# Fitting a nanobody to a DUF5659 domain: one edit at a time

The target is a DUF5659 domain-containing protein from Lachnospiraceae, and the binder is a nanobody. The site poses a mixed chemical problem. Tyrosines (Tyr11, Tyr18, Tyr40, Tyr62) offer broad aromatic surfaces, Ala14 and Ala20 leave little side chain to hold, and Lys54 and Lys59 bring positive charge. A good binder has to cover the greasy parts without stranding the polar ones.

Target sequence: MVSSNITGKKYDPASVAYIANIKQSYLYLRNNANLLDILYTNTKSGSLVFVFEKNDQLKELYELWNRHELV

Starting nanobody sequence: QVQLQESGGGLVQAGGSLRLSCAASGTSKSRHMDGWYRQAPGKQREWVAGILSDGITMYADFVKGRFTISRDNAKNTVFLQMNSLKPEDTAVYYCNREPVNPVDWDTPWGKGTQVTVSS

Predicted starting complex, target first:
Amino acid sequence: MVSSNITGKKYDPASVAYIANIKQSYLYLRNNANLLDILYTNTKSGSLVFVFEKNDQLKELYELWNRHELV
Amino acid sequence: QVQLQESGGGLVQAGGSLRLSCAASGTSKSRHMDGWYRQAPGKQREWVAGILSDGITMYADFVKGRFTISRDNAKNTVFLQMNSLKPEDTAVYYCNREPVNPVDWDTPWGKGTQVTVSS
Repeated sequence: MVSSNITGKKYDPASVAYIANIKQSYLYLRNNANLLDILYTNTKSGSLVFVFEKNDQLKELYELWNRHELV
Repeated sequence: QVQLQESGGGLVQAGGSLRLSCAASGTSKSRHMDGWYRQAPGKQREWVAGILSDGITMYADFVKGRFTISRDNAKNTVFLQMNSLKPEDTAVYYCNREPVNPVDWDTPWGKGTQVTVSS
């Protein structure tokens, strides 16, 4: 288990998806995906990685995203 | 397809140390989270530690202070240094690479490496 300083949630990183694509992250959030954490890398320009719970709901969103159908 | 190969397991006495290796074959340019996982008989696989390709490390609460994850980019290898080992650390240890922005929903697991800690 890991505790997020961003969301205050505890989660198991064995069951997550890591998303850095900002449009994909926005659409996941708009469609009520469970955001567990946001990681900030210390590399050039700092990038965000959104950590979502990997569940049946997210799998459906993932499939819509891959077909270019997620709105 | 990147293939990961675990090695470095073995039998060690309680209080001892082991260093596990996870060698990646092939080249990957995508960002990813490399993780170590473990599974004892009759238990669910549990996450142990992770290292993002950018260098950020994370550890499960039960590991705190005893294990260190690291990466050698020249060798394309991730390590887990395990110190102060306890019998409850006995498990098969797996490494797995979870890409950032995954194209595939699942990644397959390797065979793992057995760690046995005797009292």

Residues are numbered sequentially along each chain, not by an antibody scheme. All structures and binding effects described here are computed estimates, and only experiments could confirm them.

In the starting model, the third binding loop (CDR3) did much of the work. Trp105 lay against target residues Lys54, Leu58, Lys59 and Tyr62, Asn101 hydrogen-bonded to the target's main chain around Tyr18, Ala20 and Asn21, and Glu98 formed a salt bridge with Lys54. CDR2 and the framework added contacts with Val2, Pro13, Ala14, Leu39 and Thr41.

## R31I

With R31I in place, binding to the target was predicted to be about the same as for the parent sequence, which stayed as it was. Arg31 sits in CDR1, where it had only light contact with a patch including Ala20, Thr41 and Val49. Isoleucine settled against Thr43 instead. With so little resting on the arginine, a neutral result is unsurprising.

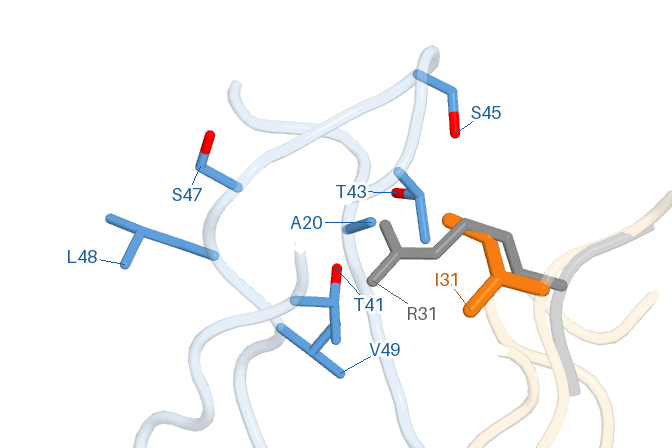
Close-up of R31I, with the old side chain in gray, the new one in orange and target residues, including Thr41, Thr43 and Val49, in blue. Each close-up shows one of several predicted models, with close polar atoms joined by dashes; the text goes by what most predictions agree on, which may be fewer bonds.

## E98N

It seems that E98N, when placed in the parent sequence, was favorable to binding, by a plain predicted margin. In CDR3, Glu98 had touched Tyr18 and paired with Lys54. Asn98 gave up that salt bridge, kept Tyr18, and used its side chain to hydrogen-bond to the main chain of Pro13 and Val16. One inference is that a neutral side chain suits this spot better than a charged one, even at the cost of an ion pair. The parent sequence now carried Asn98.

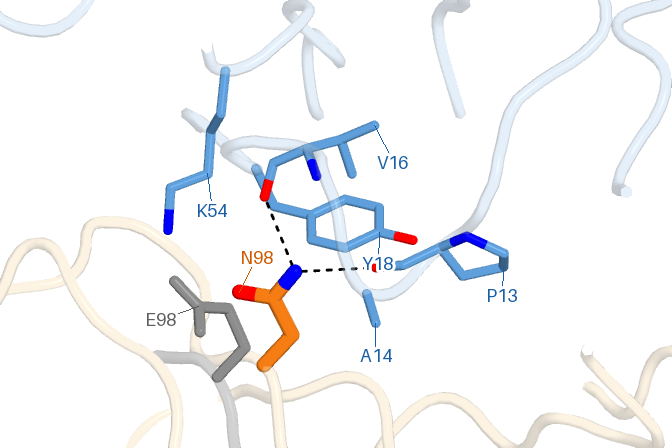
Close-up of E98N beside target residues Pro13, Val16, Tyr18 and Lys54.

## D106G

The D106G variant, modelled in complex with the target, was seemingly no different as a binder from the parent sequence, so Asp106 was retained. This CDR3 residue had only grazed Lys54, and glycine did the same. Opposite charges might have suggested a useful attraction, but the model showed no salt bridge here to lose.

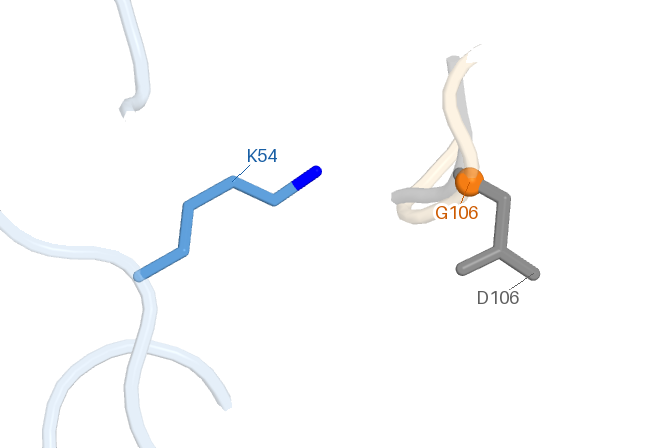
Close-up of D106G near target residue Lys54.

## W105T

Swapping in W105T was expected to leave the nanobody a much weaker binder of the target than the parent sequence, which kept its tryptophan. Trp105, in CDR3, had covered Lys54, Leu58, Lys59 and Tyr62, with its backbone hydrogen-bonded to Lys54. The threonine variant could not be placed reliably on the target, so its contacts cannot be compared. The likely reason for the loss is size: threonine is far too small to cover the same surface.

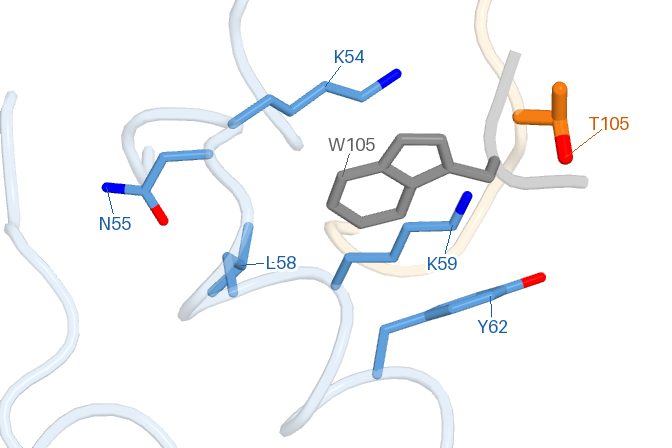
W105T laid onto the earlier design's pose, with target residues Lys54, Leu58, Lys59 and Tyr62.

## N96T

With N96T in place, binding to the target was predicted to be weaker than for the parent sequence, and Asn96 stayed. This residue, at the start of CDR3, had only brushed Ala14, and threonine lost even that. Elsewhere, the binder's Asp54 gained a contact with Thr41. Such small changes do not explain the predicted drop.

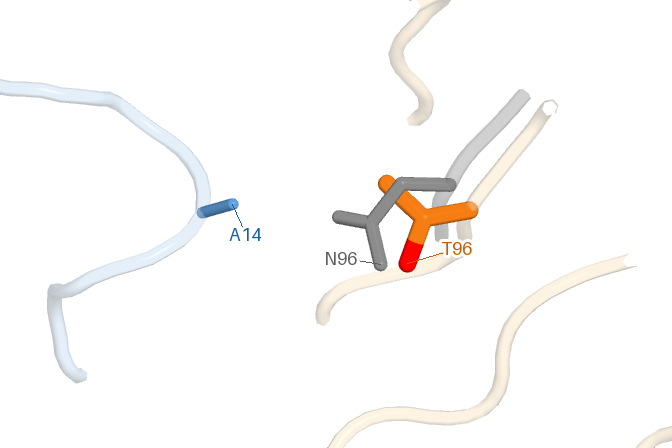
Close-up of N96T near target residue Ala14.

## I56T

It seems that I56T, when placed in the parent sequence, was inconsequential for predicted binding, and the isoleucine was kept. Ile56, in CDR2, had only a marginal contact with Tyr40, and Thr56 made no lasting one. A side chain with so little contact probably had little to lose.

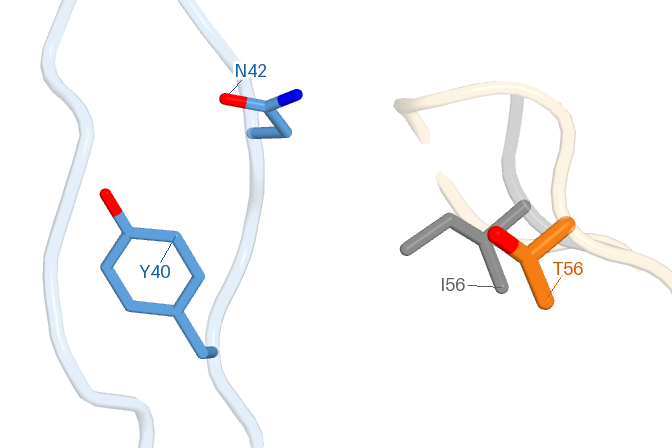
Close-up of I56T, with target residues Tyr40 and Asn42.

## P99F

The P99F variant, modelled in complex with the target, was seemingly no different as a binder, and the parent sequence kept Pro99. This is a drastic swap, a compact ring for a large aromatic one, in the middle of CDR3. Yet both residues met Tyr18 only at its edge. The added bulk apparently found no new surface to cover.

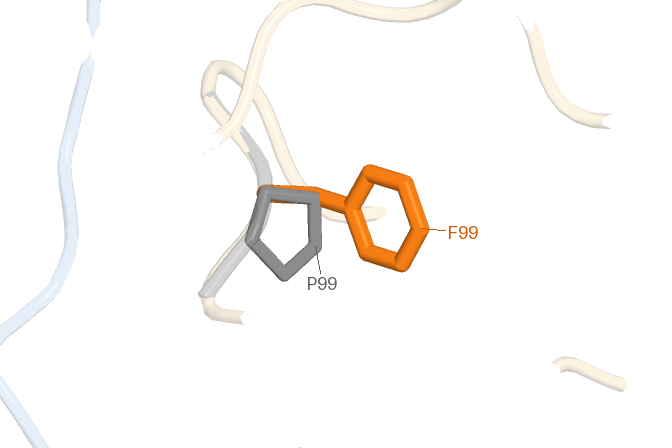
Close-up of P99F, where no target residue is close enough to be drawn.

## W105M

Swapping in W105M was expected to leave the nanobody a weaker binder of the target than the parent sequence, so Trp105 remained. Methionine is long and greasy, and it preserved more than might be feared: the backbone hydrogen bond to Lys54 and contacts with Lys54 and Tyr62. It lost Leu58 and Lys59. The inference is that a flexible, narrower side chain cannot replace the breadth of tryptophan's aromatic rings.

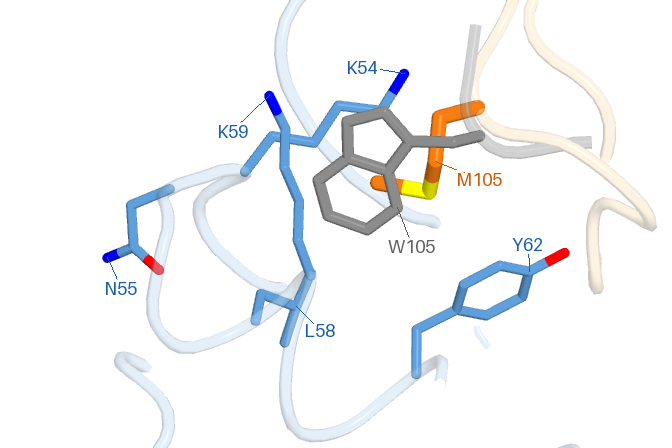
Close-up of W105M against target residues Lys54, Leu58, Lys59 and Tyr62.

## I56K

With I56K in place, binding to the target was predicted to be about the same as for the parent sequence, which again kept Ile56. Lysine at this CDR2 position made no steady contact with the target, replacing an isoleucine that had only skimmed Tyr40. Even a positive charge seems to matter little here, probably because the side chain is not engaged.

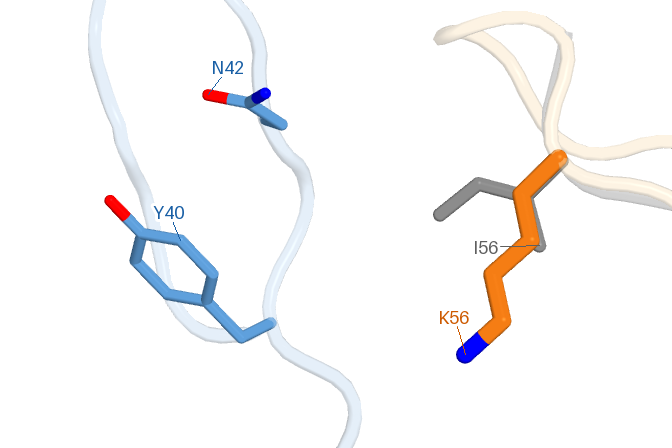
Close-up of I56K, with target residues Tyr40 and Asn42.

## T107D

It seems that T107D, when placed in the parent sequence, was unfavorable to predicted binding, and Thr107 was retained. Near the end of CDR3, Thr107 had lightly touched Ala14 and Lys54. Asp107 formed a salt bridge with Lys54, which on paper looks like an improvement. The contacts therefore do not explain the result, though they do show that a new ion pair is no guarantee of a better predicted binder.

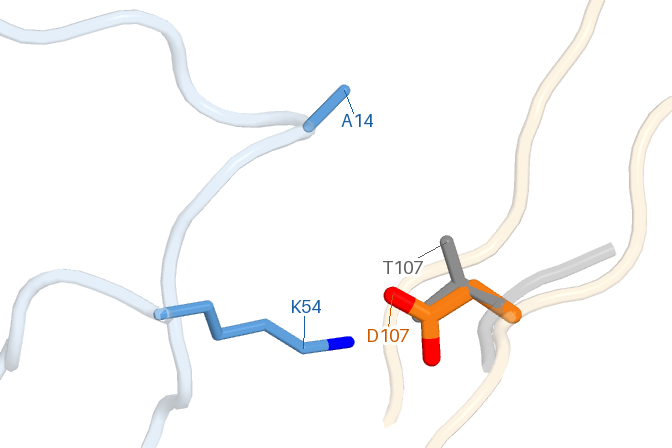
Close-up of T107D, with target residues Ala14 and Lys54.

## V100E

The V100E variant, modelled in complex with the target, was seemingly a weaker binder than the parent sequence, which kept its valine. In CDR3, Val100 had nestled against Tyr18, Ala20 and Val49. Glu100 instead met Ile19 and Tyr62, and the whole nanobody shifted on the target. Asn98 lost its hydrogen bond to the main chain of Val16 along the way. A charged side chain is probably a poor substitute for valine on such a largely nonpolar surface.

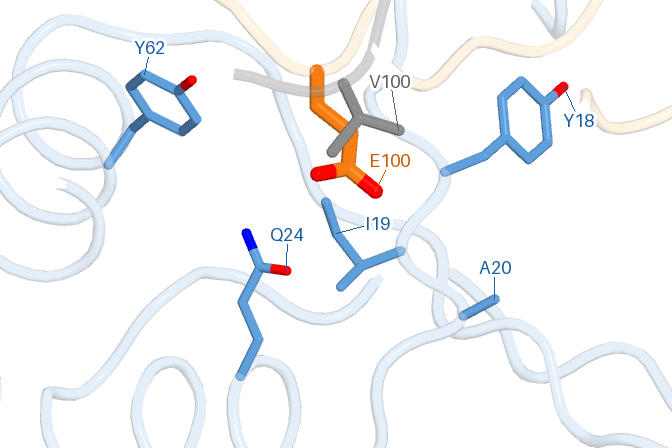
V100E, with the old binder laid onto the new pose, near target residues Tyr18, Ile19, Ala20 and Tyr62.

## N101R

Swapping in N101R was expected to leave the nanobody a much weaker binder of the target than the parent sequence, so the asparagine stayed. Asn101, in CDR3, had paired backbone to backbone with Tyr18, while its side chain hydrogen-bonded to the main chain of Ala20 and Asn21. Arg101 kept only a slight contact with Tyr18. Arginine is probably too large for the space that asparagine occupied.

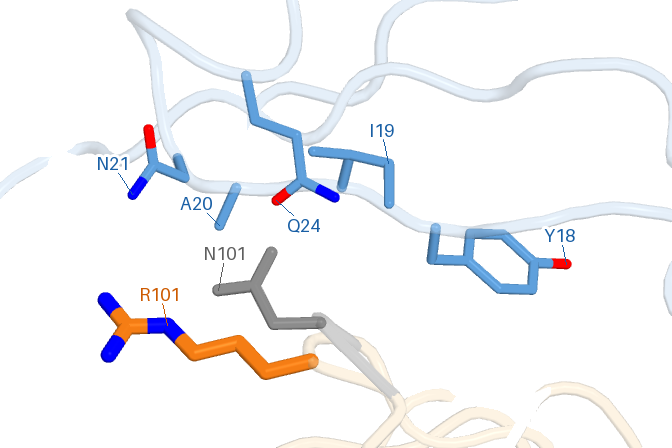
Close-up of N101R, with target residues Tyr18, Ala20 and Asn21.

## N98D

With N98D in place, binding to the target was predicted to be weaker than for the parent sequence, and Asn98 was kept. Aspartate is nearly the same size as asparagine, but it retained only the contact with Tyr18 and lost the hydrogen bonds to the main chain of Pro13 and Val16. The binder's Tyr37 also lost its hydrogen bonds to Asp12 and Ala14. With size almost unchanged, the negative charge is the likelier culprit.

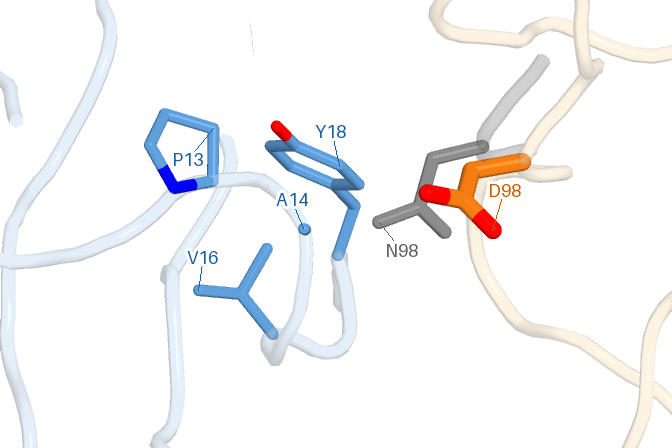
Close-up of N98D, with target residues Pro13, Ala14, Val16 and Tyr18.

## M58R

It seems that M58R, when placed in the parent sequence, was favorable to binding, and by a large predicted margin. Met58, in CDR2, had rested against Val2. Arg58 held that contact and added a hydrogen bond to Tyr11, while Asp54 nearby gained a contact with Thr41. A plausible reason is that arginine's long side chain can serve the greasy neighbor and the polar one together. Arg58 joined Asn98 in the parent sequence.

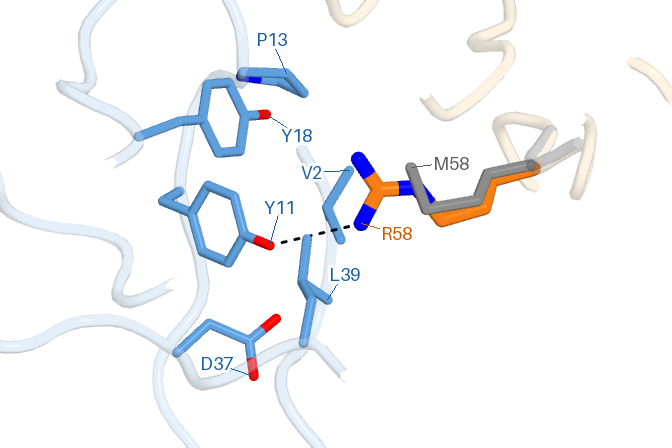
Close-up of M58R, with target residues Val2, Tyr11, Asp37 and Leu39.

## N98L

The N98L variant, modelled in complex with the target, was seemingly no different as a binder from the parent sequence, which kept Asn98. Leucine lost the hydrogen bonds to the main chain of Pro13 and Val16, but it held Tyr18 and added a contact with Ala14. Greasy contact may have made up for the lost polar ones. Like asparagine, leucine is uncharged.

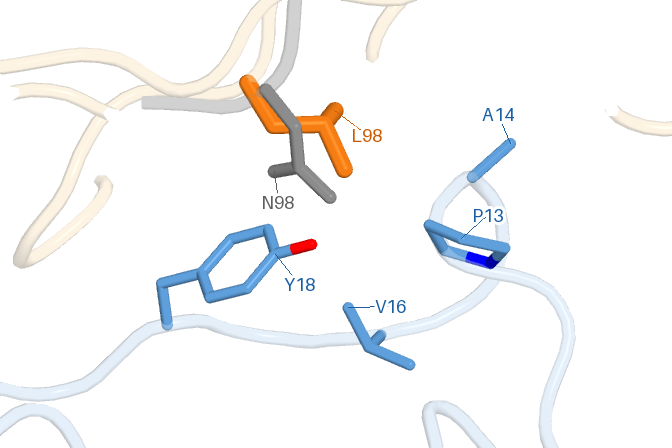
Close-up of N98L, with target residues Pro13, Ala14, Val16 and Tyr18.

## N101D

Swapping in N101D was expected to leave the nanobody a stronger binder of the target than the parent sequence, by a plain margin. Asp101 kept the backbone pairing with Tyr18, the side-chain hydrogen bonds to the main chain of Ala20 and Asn21, and the contact with Ala20. It also touched the Asn21 side of the site more closely. Aspartate's similar size probably let it fit as asparagine had, but that one added contact only partly accounts for the gain. Asp101 was carried forward.

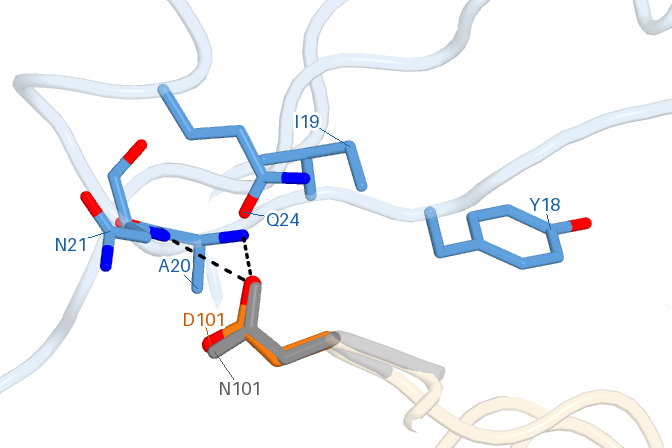
Close-up of N101D, with target residues Tyr18, Ala20 and Asn21.

## R31P

With R31P in place, binding to the target was predicted to be about the same as for the parent sequence, and Arg31 remained. In this background, the CDR1 arginine hydrogen-bonded to Ser47, and proline made no lasting contact at all. That hydrogen bond seems to have contributed little to the predicted binding.

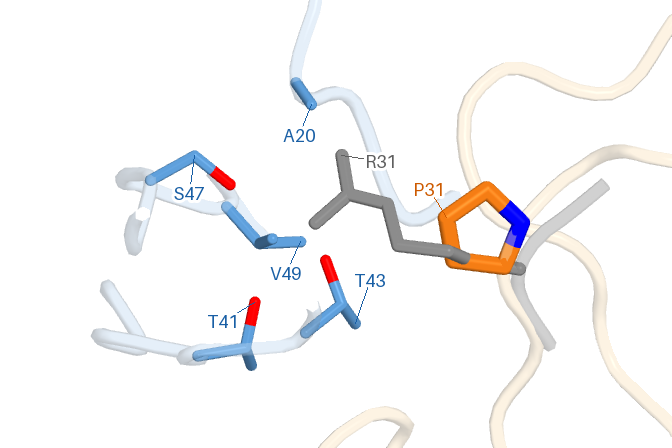
Close-up of R31P, with target residues Thr41, Thr43, Ser47 and Val49.

## D54G

It seems that D54G, when placed in the parent sequence, was inconsequential for predicted binding, so Asp54 was kept. In CDR2, Asp54 had rested on Thr41 and hydrogen-bonded through its side chain to the main chain of Asn42. Glycine, with no side chain to offer, left only a faint contact with Thr41. Met33 of the binder gained a contact with Val49, which may have offset part of the loss.

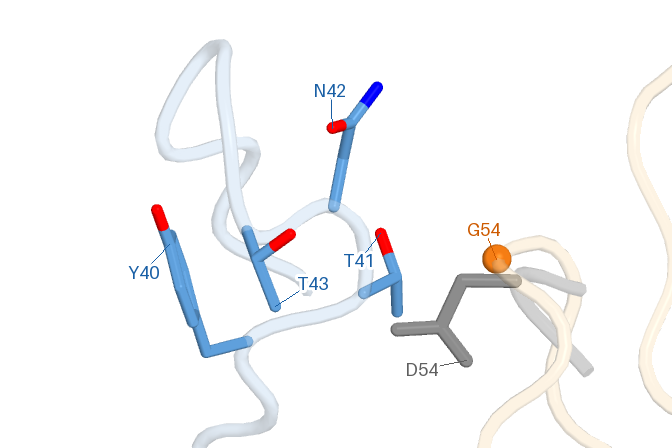
Close-up of D54G, with target residues Thr41, Asn42 and Thr43.

## The final design

The best design overall was the starting nanobody with E98N + M58R + N101D. It was predicted to bind far more strongly than the start, and its modelled interface was confident.

Final nanobody sequence: QVQLQESGGGLVQAGGSLRLSCAASGTSKSRHMDGWYRQAPGKQREWVAGILSDGITRYADFVKGRFTISRDNAKNTVFLQMNSLKPEDTAVYYCNRNPVDPVDWDTPWGKGTQVTVSS

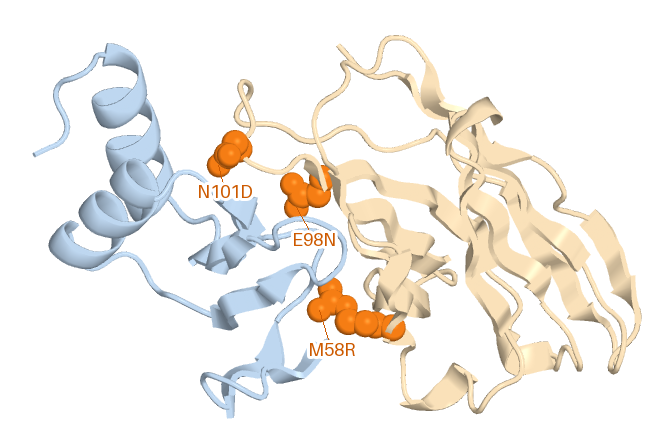
The whole final complex, with the target in pale blue, the binder in pale orange and the side chains that differ from the start as orange spheres.

## What this target wants from a binder

The predictions favor a CDR3 that carries the interface, supported by one strong CDR2 contact. Position 105 wants a large aromatic side chain: tryptophan covers Lys54, Leu58, Lys59 and Tyr62, methionine was predicted to be weaker, and threonine much weaker. Position 101 wants something small and polar beside Ala20 and Asn21, with aspartate favored over asparagine and bulky arginine to be avoided.

Position 98, near Tyr18, favors a neutral side chain. Asparagine and leucine came out about equal, while both acidic residues fared worse than asparagine. Position 100 favors valine over glutamate against its mostly nonpolar surroundings. In CDR2, arginine at position 58 is favored over methionine, apparently because it reaches Tyr11 without giving up Val2.

Charge needs care. Lys54 invites an acidic partner, yet losing the salt bridge from position 98 accompanied a predicted gain, and building one from position 107 accompanied a predicted loss. Asn96 is also best left alone, at least in place of threonine, though the contacts do not say why.

Positions 31, 54, 56, 99 and 106 tolerated the edits tried there with little predicted effect, even where a hydrogen bond disappeared. They may offer room to tune other properties, but the predictions give little reason to seek affinity there.